Side-chain replacements in a nanobody against adenylyl-sulfate kinase

The target was adenylyl-sulfate kinase from an uncultured Oscillibacter species: MNPFVLCFTGISGSGKTTLANAVANRLEEKGIPLHVIDGDVLREDLGHLFGYTKEERKKQTQVVKVLAKYLTQHKVNVLVSIVAPYDDIRKSMRSFLGKDFYLVYVRCPYEVCEQRDVKGYYRLVKNQQIQNLNGANDPYEAPEDADMMVDTSVSSVEDCTAYILAFLRTHGFLE

The starting binder was this nanobody, numbered sequentially along its chain: DVQLVESGGGLVQPGGSLRLSCAASESNYVSISSAWYRQGPGEQRELVAVIYRRGPTEYADSVKGRFTISRDNAKNMVYLLMSNLRPEDTAVYYCNRPLSGPWGQGTQVTVSS

The predicted pose of the binder on its target:
């Protein structure tokens, strides 16, 4: 059975990292080998080698998809949590990783994400301390080709996690 | 916000059939994942059927073998074919993407013994 890559995309504050980690915990309880690639953690581990412009996000995505490829070659499932705001970035990942790449659009209205402001990014944009926050001062191109969409403004993490596990089961990755 | 309009409900005798339809106002809305839910009197809304983008379907145990979900991406429509209906299938039926809002008004299905 080939390992899967599940990519969670959405604006900052949408809940994609929380959801990816909740799914990871449930898979670990089942003894399923996996690794989570979190975009913010990866940026820190790379020493902030790439910034936040479209071209720099493309370069960071090349690192993500190569890491995911190597992990799957060693039979490790991959959960990716990144903003991935541009359609061509997401399509590049799908083309490179193949049929077992699945895109999860984690939707949350901008106003809700702004009020949550879990990482303080929206406040920093308002204070002009950061730039290139997709969904705020840079665009986020909502996916039209996601394999799943969940709206965290109306659904709990538990319900979203159960849905994703059901998806994996129906697609033959879980019993 | 997307508008969802369910139709095709009605009063039917046990063993009968109905075909529910769901129209979505946004183009390509149904092409990701689409689902039917139902809510009986005094009950919580429950998932009935899902069709995923890549084609797999999933059904609640209570309707397996009797209900069929399908979609027409060109018409932006989702369908639920219900056969061999039972009184316990009486509910308001809603379409949606799983774990998304908003909800339409639904369509009432009543199976009278």
């Amino acid at each position: 059975m080939n390992p899967f890559v599940l990519c969670f995309t959405g604006i900052s504050g949408s809940g994609k990292t929380t959801l990816a980690n909740a799914v990871a915990n449930r898979l670990e309880e089942k003894g399923i080998p996996l690794h989570v690639i979190d975009g913010d953690v990866l940026r820190e581990d790379l020493g902030h080698l790439f910034g936040y412009t479209k071209e720099e996000r493309k370069k960071q995505t090349q690192v993500v998809k190569v890491l995911a490829k190597y992990l799957t070659q060693h039979k490790v499932n991959v959960l990716v949590s990144i903003v991935a705001p541009y359609d061509d970035i997401r399509k590049s990942m799908r083309s490179f990783l193949g049929k077992d790449f699945y895109l999860v659009y984690v939707r949350c209205p901008y106003e809700v994400c702004e009020q949550r402001d879990v990482k303080g990014y929206y406040r920093l944009v308002k204070n002009q301390q950061i730039q290139n926050l997709n969904g705020a001062n840079d665009p986020y191109e909502a996916p039209e080709d996601a394999d799943m969409m969940v709206d965290t403004s109306v659904s709990s993490v538990e319900d979203c996690t159960a849905y994703i596990l059901a998806f994996l089961r129906t697609h033959g990755f879980l019993e | 916000d997307v508008q969802l309009v369910e139709s095709g409900g009605g009063l039917v005798q046990p063993g009968g059939s109905l075909r529910l339809s769901c129209a979505a106002s946004e183009s390509n809305y149904v092409s990701i994942s689409s689902a039917w839910y139902r809510q009986g009197p005094g009950e919580q809304r429950e998932l009935v059927a899902v069709i995923y983008r890549r084609g797999p379907t999933e059904y609640a145990d209570s309707v397996k073998g009797r209900f069929t979900i399908s979609r027409d991406n060109a018409k932006n429509m989702v369908y639920l074919l219900m056969s061999n209906l039972r009184p316990e299938d009486t509910a308001v039926y809603y379409c949606n993407r799983p774990l998304s809002g908003p909800w339409g008004q639904g369509t009432q299905v009543t199976v009278s013994s």

All structures and binding outcomes here were computed, with no experimental measurements behind them.

The first mutant carried R54→Y in CDR2. The arginine had formed a salt bridge with target D147, hydrogen-bonded to the backbone of target K99 and F101, and rested against Y102, close to the like-charged R94. The replacement rendered the binder far less potent in the prediction, and the starting design remained the reference, the best design so far. No reliable bound structure emerged. Tyrosine lacks arginine's charge and multiple hydrogen-bond donors, which probably mattered more than any relief of repulsion from R94.

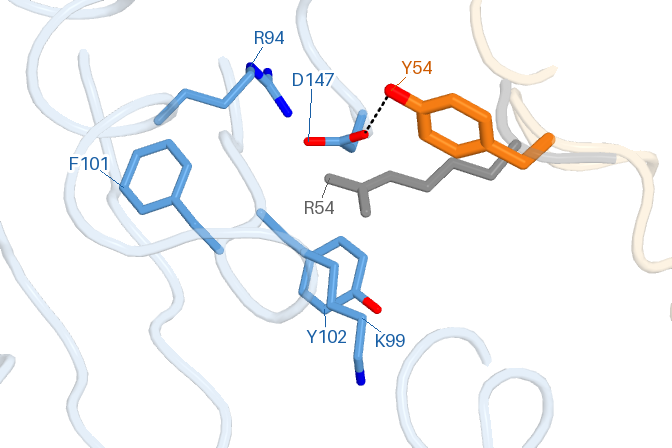
R54→Y with target R94, K99, F101, Y102 and D147, showing the old side chain in gray, the new one in orange and target residues in blue. Throughout, dashed lines are the polar contacts of just the one model drawn; some don't hold up in repeat predictions, and the text doesn't count them.

Next came L99→Q in CDR3. The leucine had lain against target S155, D159, C160 and Y163, with its backbone hydrogen-bonded to S155. This mutant was predicted to bind far more tightly and became the reference. Glutamine kept those neighbors, reached V150, hydrogen-bonded to S155 and made a backbone-to-backbone bond with D151. A long side chain with a polar tip apparently suited this partly polar site.

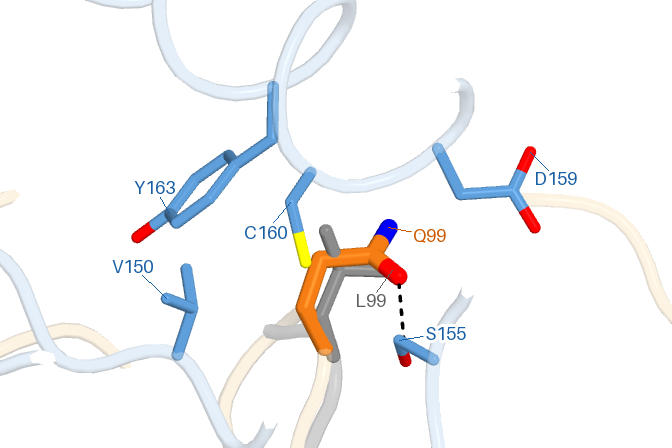
L99→Q with target V150, S155, D159, C160 and Y163.

Y52→F and E58→L were made together in CDR2. The tyrosine had sat against target Y163, F167, T170 and H171, and the glutamate had hydrogen-bonded to T170. Relative to the reference, the pair made the modelled interaction stronger, and both were kept. F52 retained the same partners, while L58 only grazed A166 and T170. Less polar side chains may have suited this largely hydrophobic helix face, though neither replacement was tested alone.

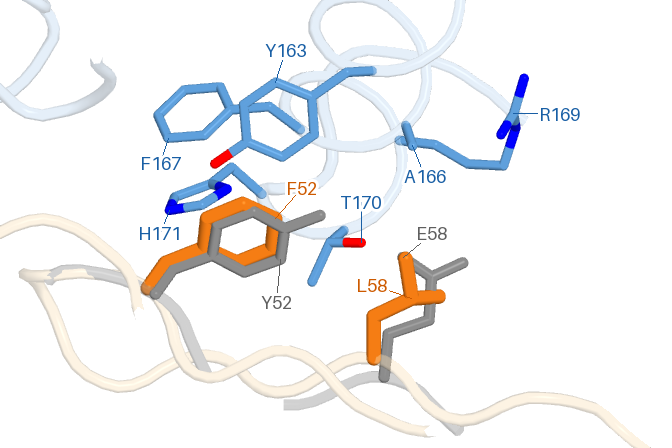
Y52→F and E58→L with target Y163, A166, F167, T170 and H171.

Another mutant combined S34→A, G55→D and G101→K. Binder S34 and G55 had made no lasting target contact, and G101 had brushed target V154. The replacements left the binder far less potent by prediction and were dropped. A34 and D55 still had no steady partner, and K101 leaned on V154. Meanwhile binder Q99 lost its backbone bond to D151 and its packing against S155 and D159. Replacing a flexible glycine nearby may have displaced CDR3, but the other changes could also have contributed.

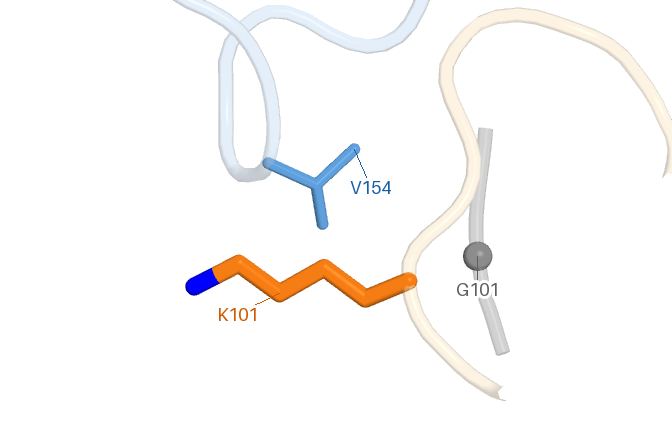
G101→K with target V154.

Q99→V changed the glutamine that lay among target V150, S155, D159, C160 and Y163 and bonded to D151 and S155. The mutant was expected to bind far less tightly than the reference, so glutamine stayed. Valine kept the same neighbors and the D151 bond, but bonded to S155 through its backbone, as leucine had. Both hydrophobic residues had fared much worse than glutamine, suggesting that the amide mattered more than simply touching these residues.

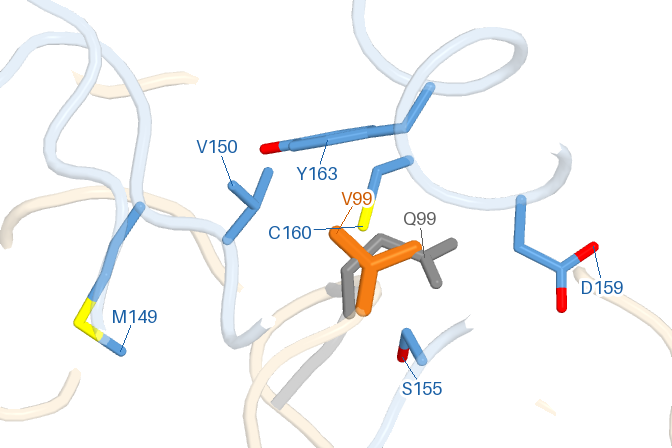
Q99→V with target V150, S155, D159, C160 and Y163.

In CDR1, S33→E replaced a serine that had hydrogen-bonded to target Y163. This made the computed interaction weaker and was not kept. Glutamate preserved that bond, added one to the M149 backbone and packed against M148 and Y163. However, binder I32 lost contact with M148, and binder R53 with D147. The larger, charged side chain seemed to gain its contacts at its neighbors' expense.

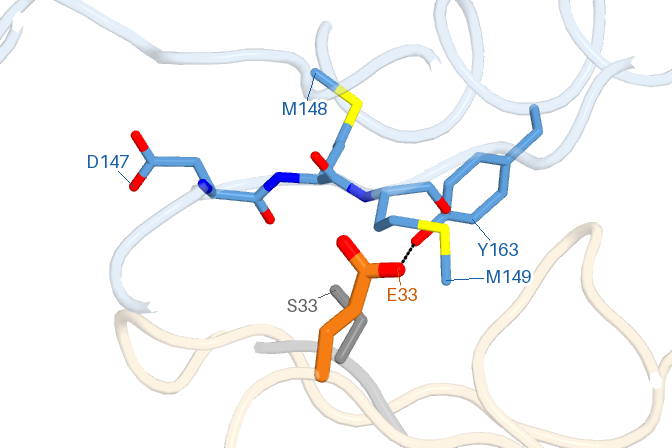
S33→E with target D147, M148, M149 and Y163.

I32→R was then paired with S100→E. The isoleucine had rested on target M148, and the serine had lightly touched M149, D151, V154 and S155. The pair rendered the binder far less potent in the model and was set aside. R32 formed a salt bridge and a backbone hydrogen bond with target E144, and E100 lay on M149. Binder P56 and L58 gained packing on the helix around T170, but S33 lost its bond to Y163, R53 left D147 and R97 left M149. The new salt bridge apparently could not offset a shift across the interface.

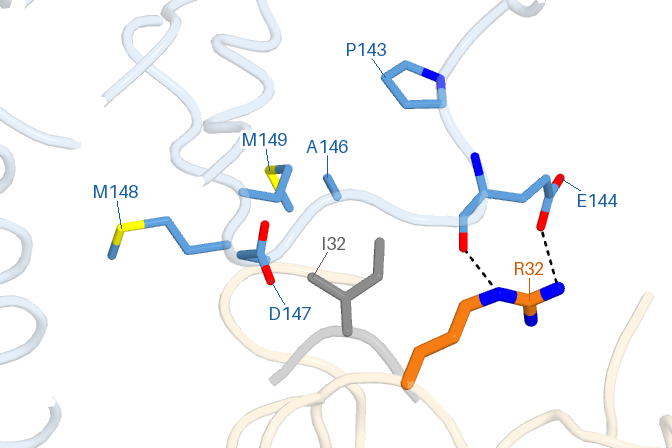
I32→R with target E144, D147, M148 and M149.

S33→I and L58→S replaced the serine bonded to target Y163 and the leucine at the edge of A166 and T170. Predicted binding was far looser than that of the reference, which stood. The complex could not be modelled with confidence, so contacts offered no explanation. Crowding by the branched isoleucine was one possibility, inseparable here from the change at 58.

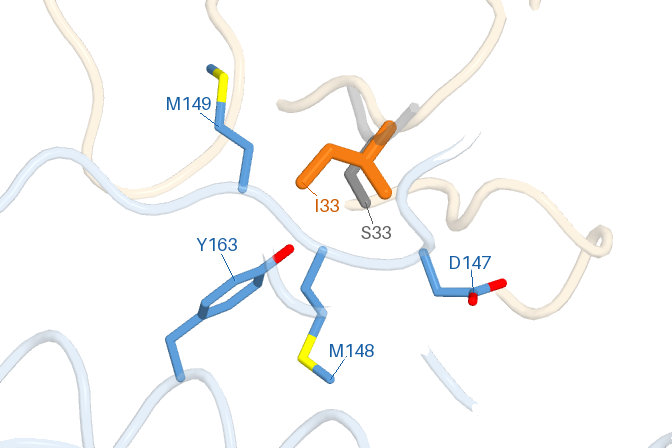
S33→I with target D147, M148, M149 and Y163.

I32→R and S33→E were next combined, replacing the CDR1 residues that met target M148 and Y163. They made the modelled interaction weaker, and neither was retained. R32 merely brushed E144, while E33 lay on M148 and bonded to the M149 backbone, without the Y163 bond. Binder P56 and L58 settled against T170, but R53 lost D147 and Q99 lost C160. S33→E alone had also been unfavorable, and arginine did not rescue it.

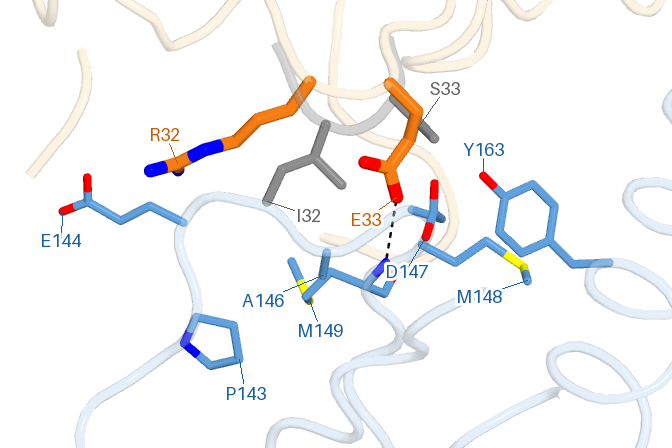
I32→R and S33→E with target E144, M148, M149 and Y163.

A further mutant joined I32→R, G55→D and S100→E. The isoleucine had contacted target M148, the glycine had lacked a steady partner, and the serine had skimmed the region of M149 and D151. The binder became far less potent by prediction, and the reference was unchanged. No dependable bound arrangement was found. Each replacement had already appeared in an unfavorable combination, and the responsibility again could not be divided.

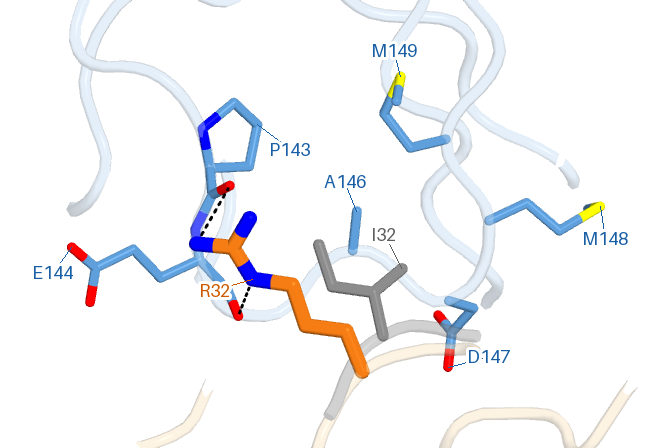
I32→R with target E144, D147, M148 and M149.

S33→A, P56→K and T57→I followed. The serine had bonded to target Y163, the proline had rested against H171, and the threonine had just reached T170. This mutant was predicted to bind more tightly and became the reference with all three replacements. A33 only brushed Y163, K56 lay against H171, and I57 remained marginal at T170, so these contacts did not explain the gain. In this model, binder R53 and S100 also hydrogen-bonded to the backbone of target E144 and M149, respectively. The serine's bond to Y163 was evidently dispensable in this combination.

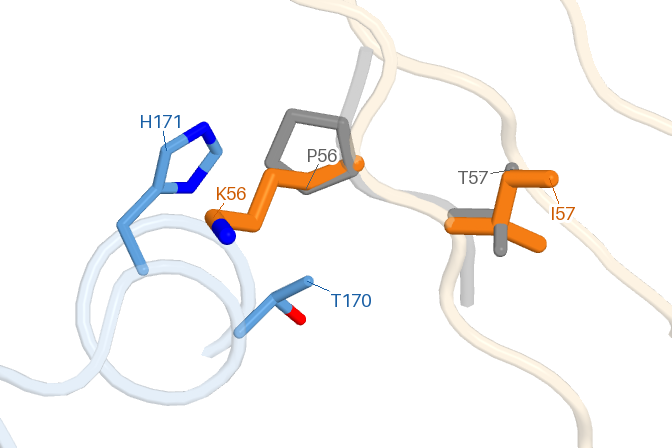
P56→K and T57→I with target T170 and H171.

R53→M and S100→H changed the residues making those backbone bonds, the arginine having also lain along target D145 and D147. Relative to the new reference, they made the computed interaction far weaker and were discarded. M53 still touched D145 and D147, and H100 touched M149, but both hydrogen bonds vanished, as did the contact of binder I32 with M148. Packing probably substituted poorly for those bonds, and methionine offered no positive charge to the acidic loop.

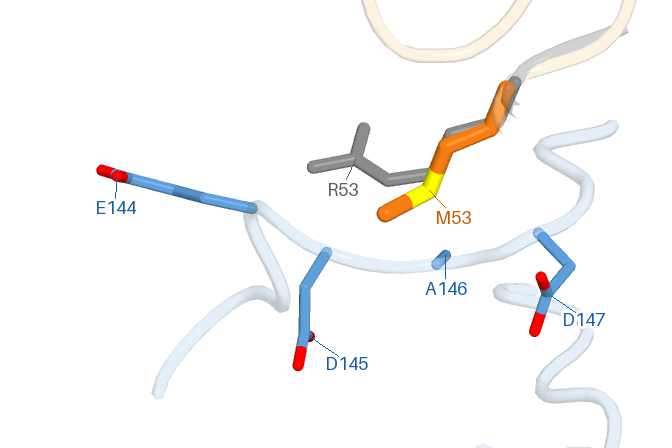
R53→M with target E144, D145, A146 and D147.

R54→H was tried with S100→M. The arginine had engaged target K99, F101, Y102 and D147, and the serine the M149 backbone. The pair rendered the binder far less potent in the prediction and was not adopted. H54 held only a hydrogen bond to D147, while M100 spread over M149, V150 and D151 without the serine's bond. As with tyrosine at 54, a ring seemed unable to match arginine's reach and charge, though M100 may have shared the cost.

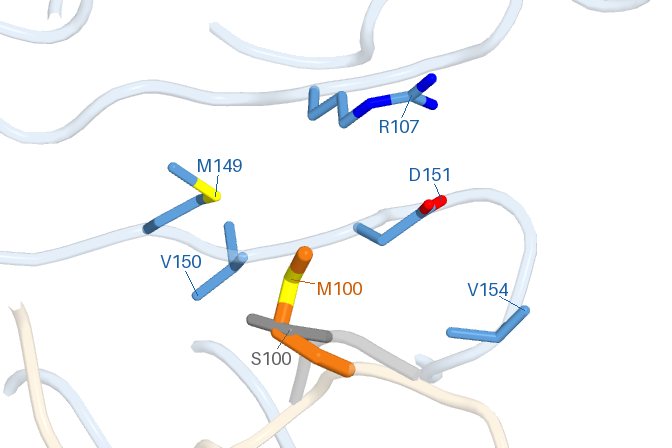
S100→M with target M149, V150, D151 and V154.

L58→K and Q99→A replaced the leucine bordering target A166 and T170 and the glutamine lodged between V150 and Y163. The mutant was expected to bind far less tightly, so the reference held. K58 hardly reached T170. A99 kept V150, C160 and the D151 backbone bond but lost S155, D159 and Y163, while binder R53 gained a bond to the A146 backbone. Alanine was probably too short for the site, although its effect was not isolated.

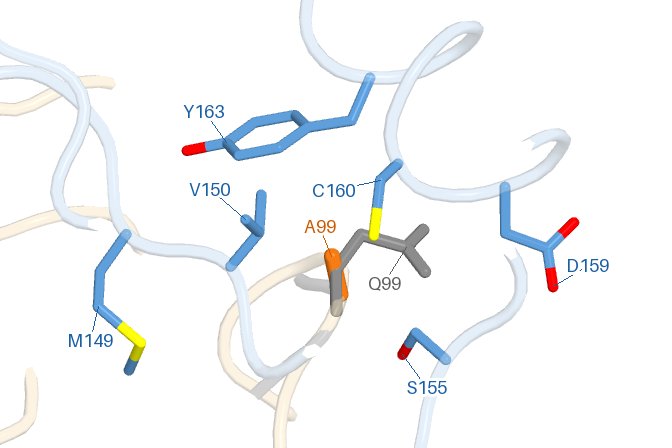
Q99→A with target V150, S155, D159, C160 and Y163.

R53→W and R97→W exchanged the arginine on the target's E144–D147 loop and the one resting against M149. They made the predicted interaction far weaker and were left out. With no trustworthy model of the complex, the cause remained uncertain. Bulky, rigid rings may have fitted poorly, and both replacements removed positive charge facing an acid-rich surface.

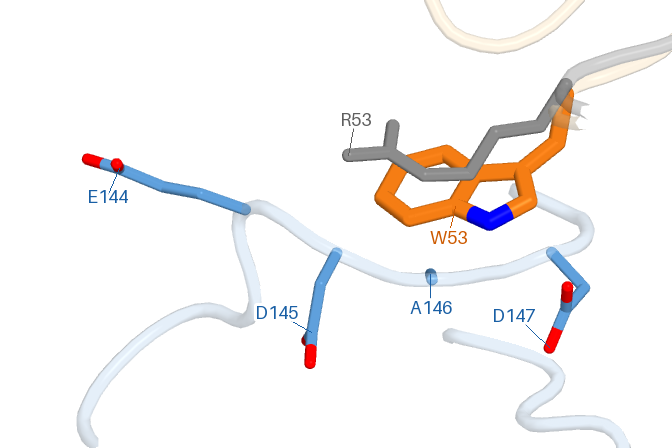
R53→W laid onto the earlier design's pose, with target E144, D145, A146 and D147.

Q99→S and S100→D altered adjacent CDR3 residues, whose partners had included target S155, D151 and the M149 backbone. The binder was rendered far less potent in the model, and neither replacement was kept. S99 retained only V150 and the D151 backbone bond. D100 touched M149 and formed a salt bridge with target R107, but sat near the like-charged D151, and binder R97 lost M149. An underfilled site and charge repulsion plausibly outweighed the salt bridge.

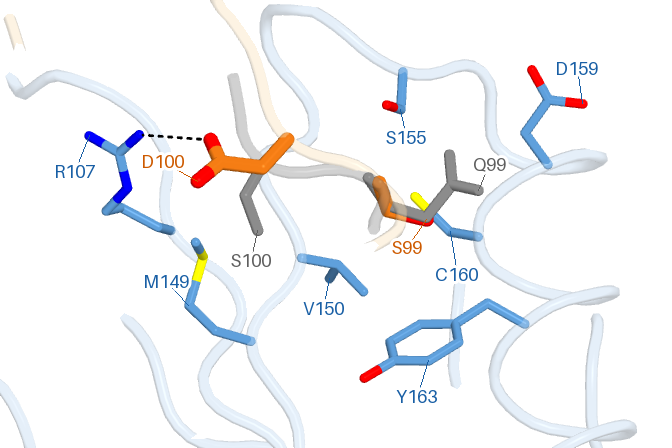
Q99→S and S100→D with target R107, M149, V150, S155 and Y163.

The best design overall carried S33→A, Y52→F, P56→K, T57→I, E58→L and L99→Q. It was predicted to bind far better than the starting nanobody, with a confidently modelled interface.

Its sequence was: DVQLVESGGGLVQPGGSLRLSCAASESNYVSIASAWYRQGPGEQRELVAVIFRRGKILYADSVKGRFTISRDNAKNMVYLLMSNLRPEDTAVYYCNRPQSGPWGQGTQVTVSS

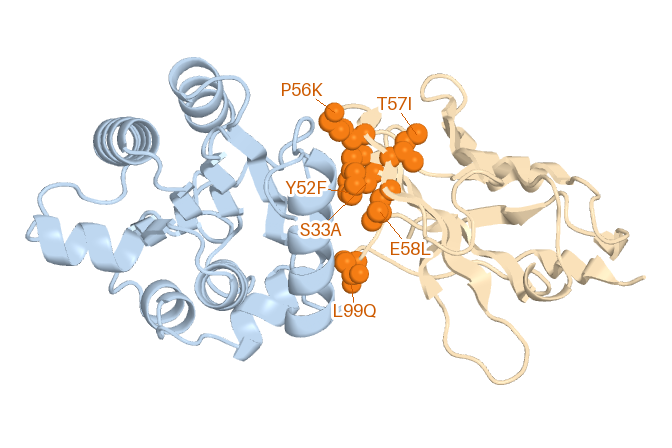
The final complex, with the target in pale blue, the binder in pale orange and side chains that differ from the start as orange spheres.

The predictions favored an interface carried by binder positions 52–54 and 97–100. The clearest preferences were glutamine at 99, long enough to fill the site between target V150 and Y163 and polar enough to bond to S155, and arginine at 54, reaching target D147 and the backbone of K99 and F101. Evidence from combined replacements supported an aromatic ring at 52 against the Y163–H171 helix, arginine at 53 along the acidic loop, and a small serine at 100 bonding to the M149 backbone. It also favored a small residue at 33 and keeping the hydrophobic I32 on target M148 and M149, with binder R97 and P98 resting on M149 and Y163.

The predictions argued against short or purely hydrophobic side chains at 99, rings at 54 and glutamate at 33. Less directly, they disfavored large or acidic residues at 100 and replacing the glycines at 55 and 101. A new salt bridge or extra packing was generally a poor trade when it disturbed the contacts already holding the loops in place.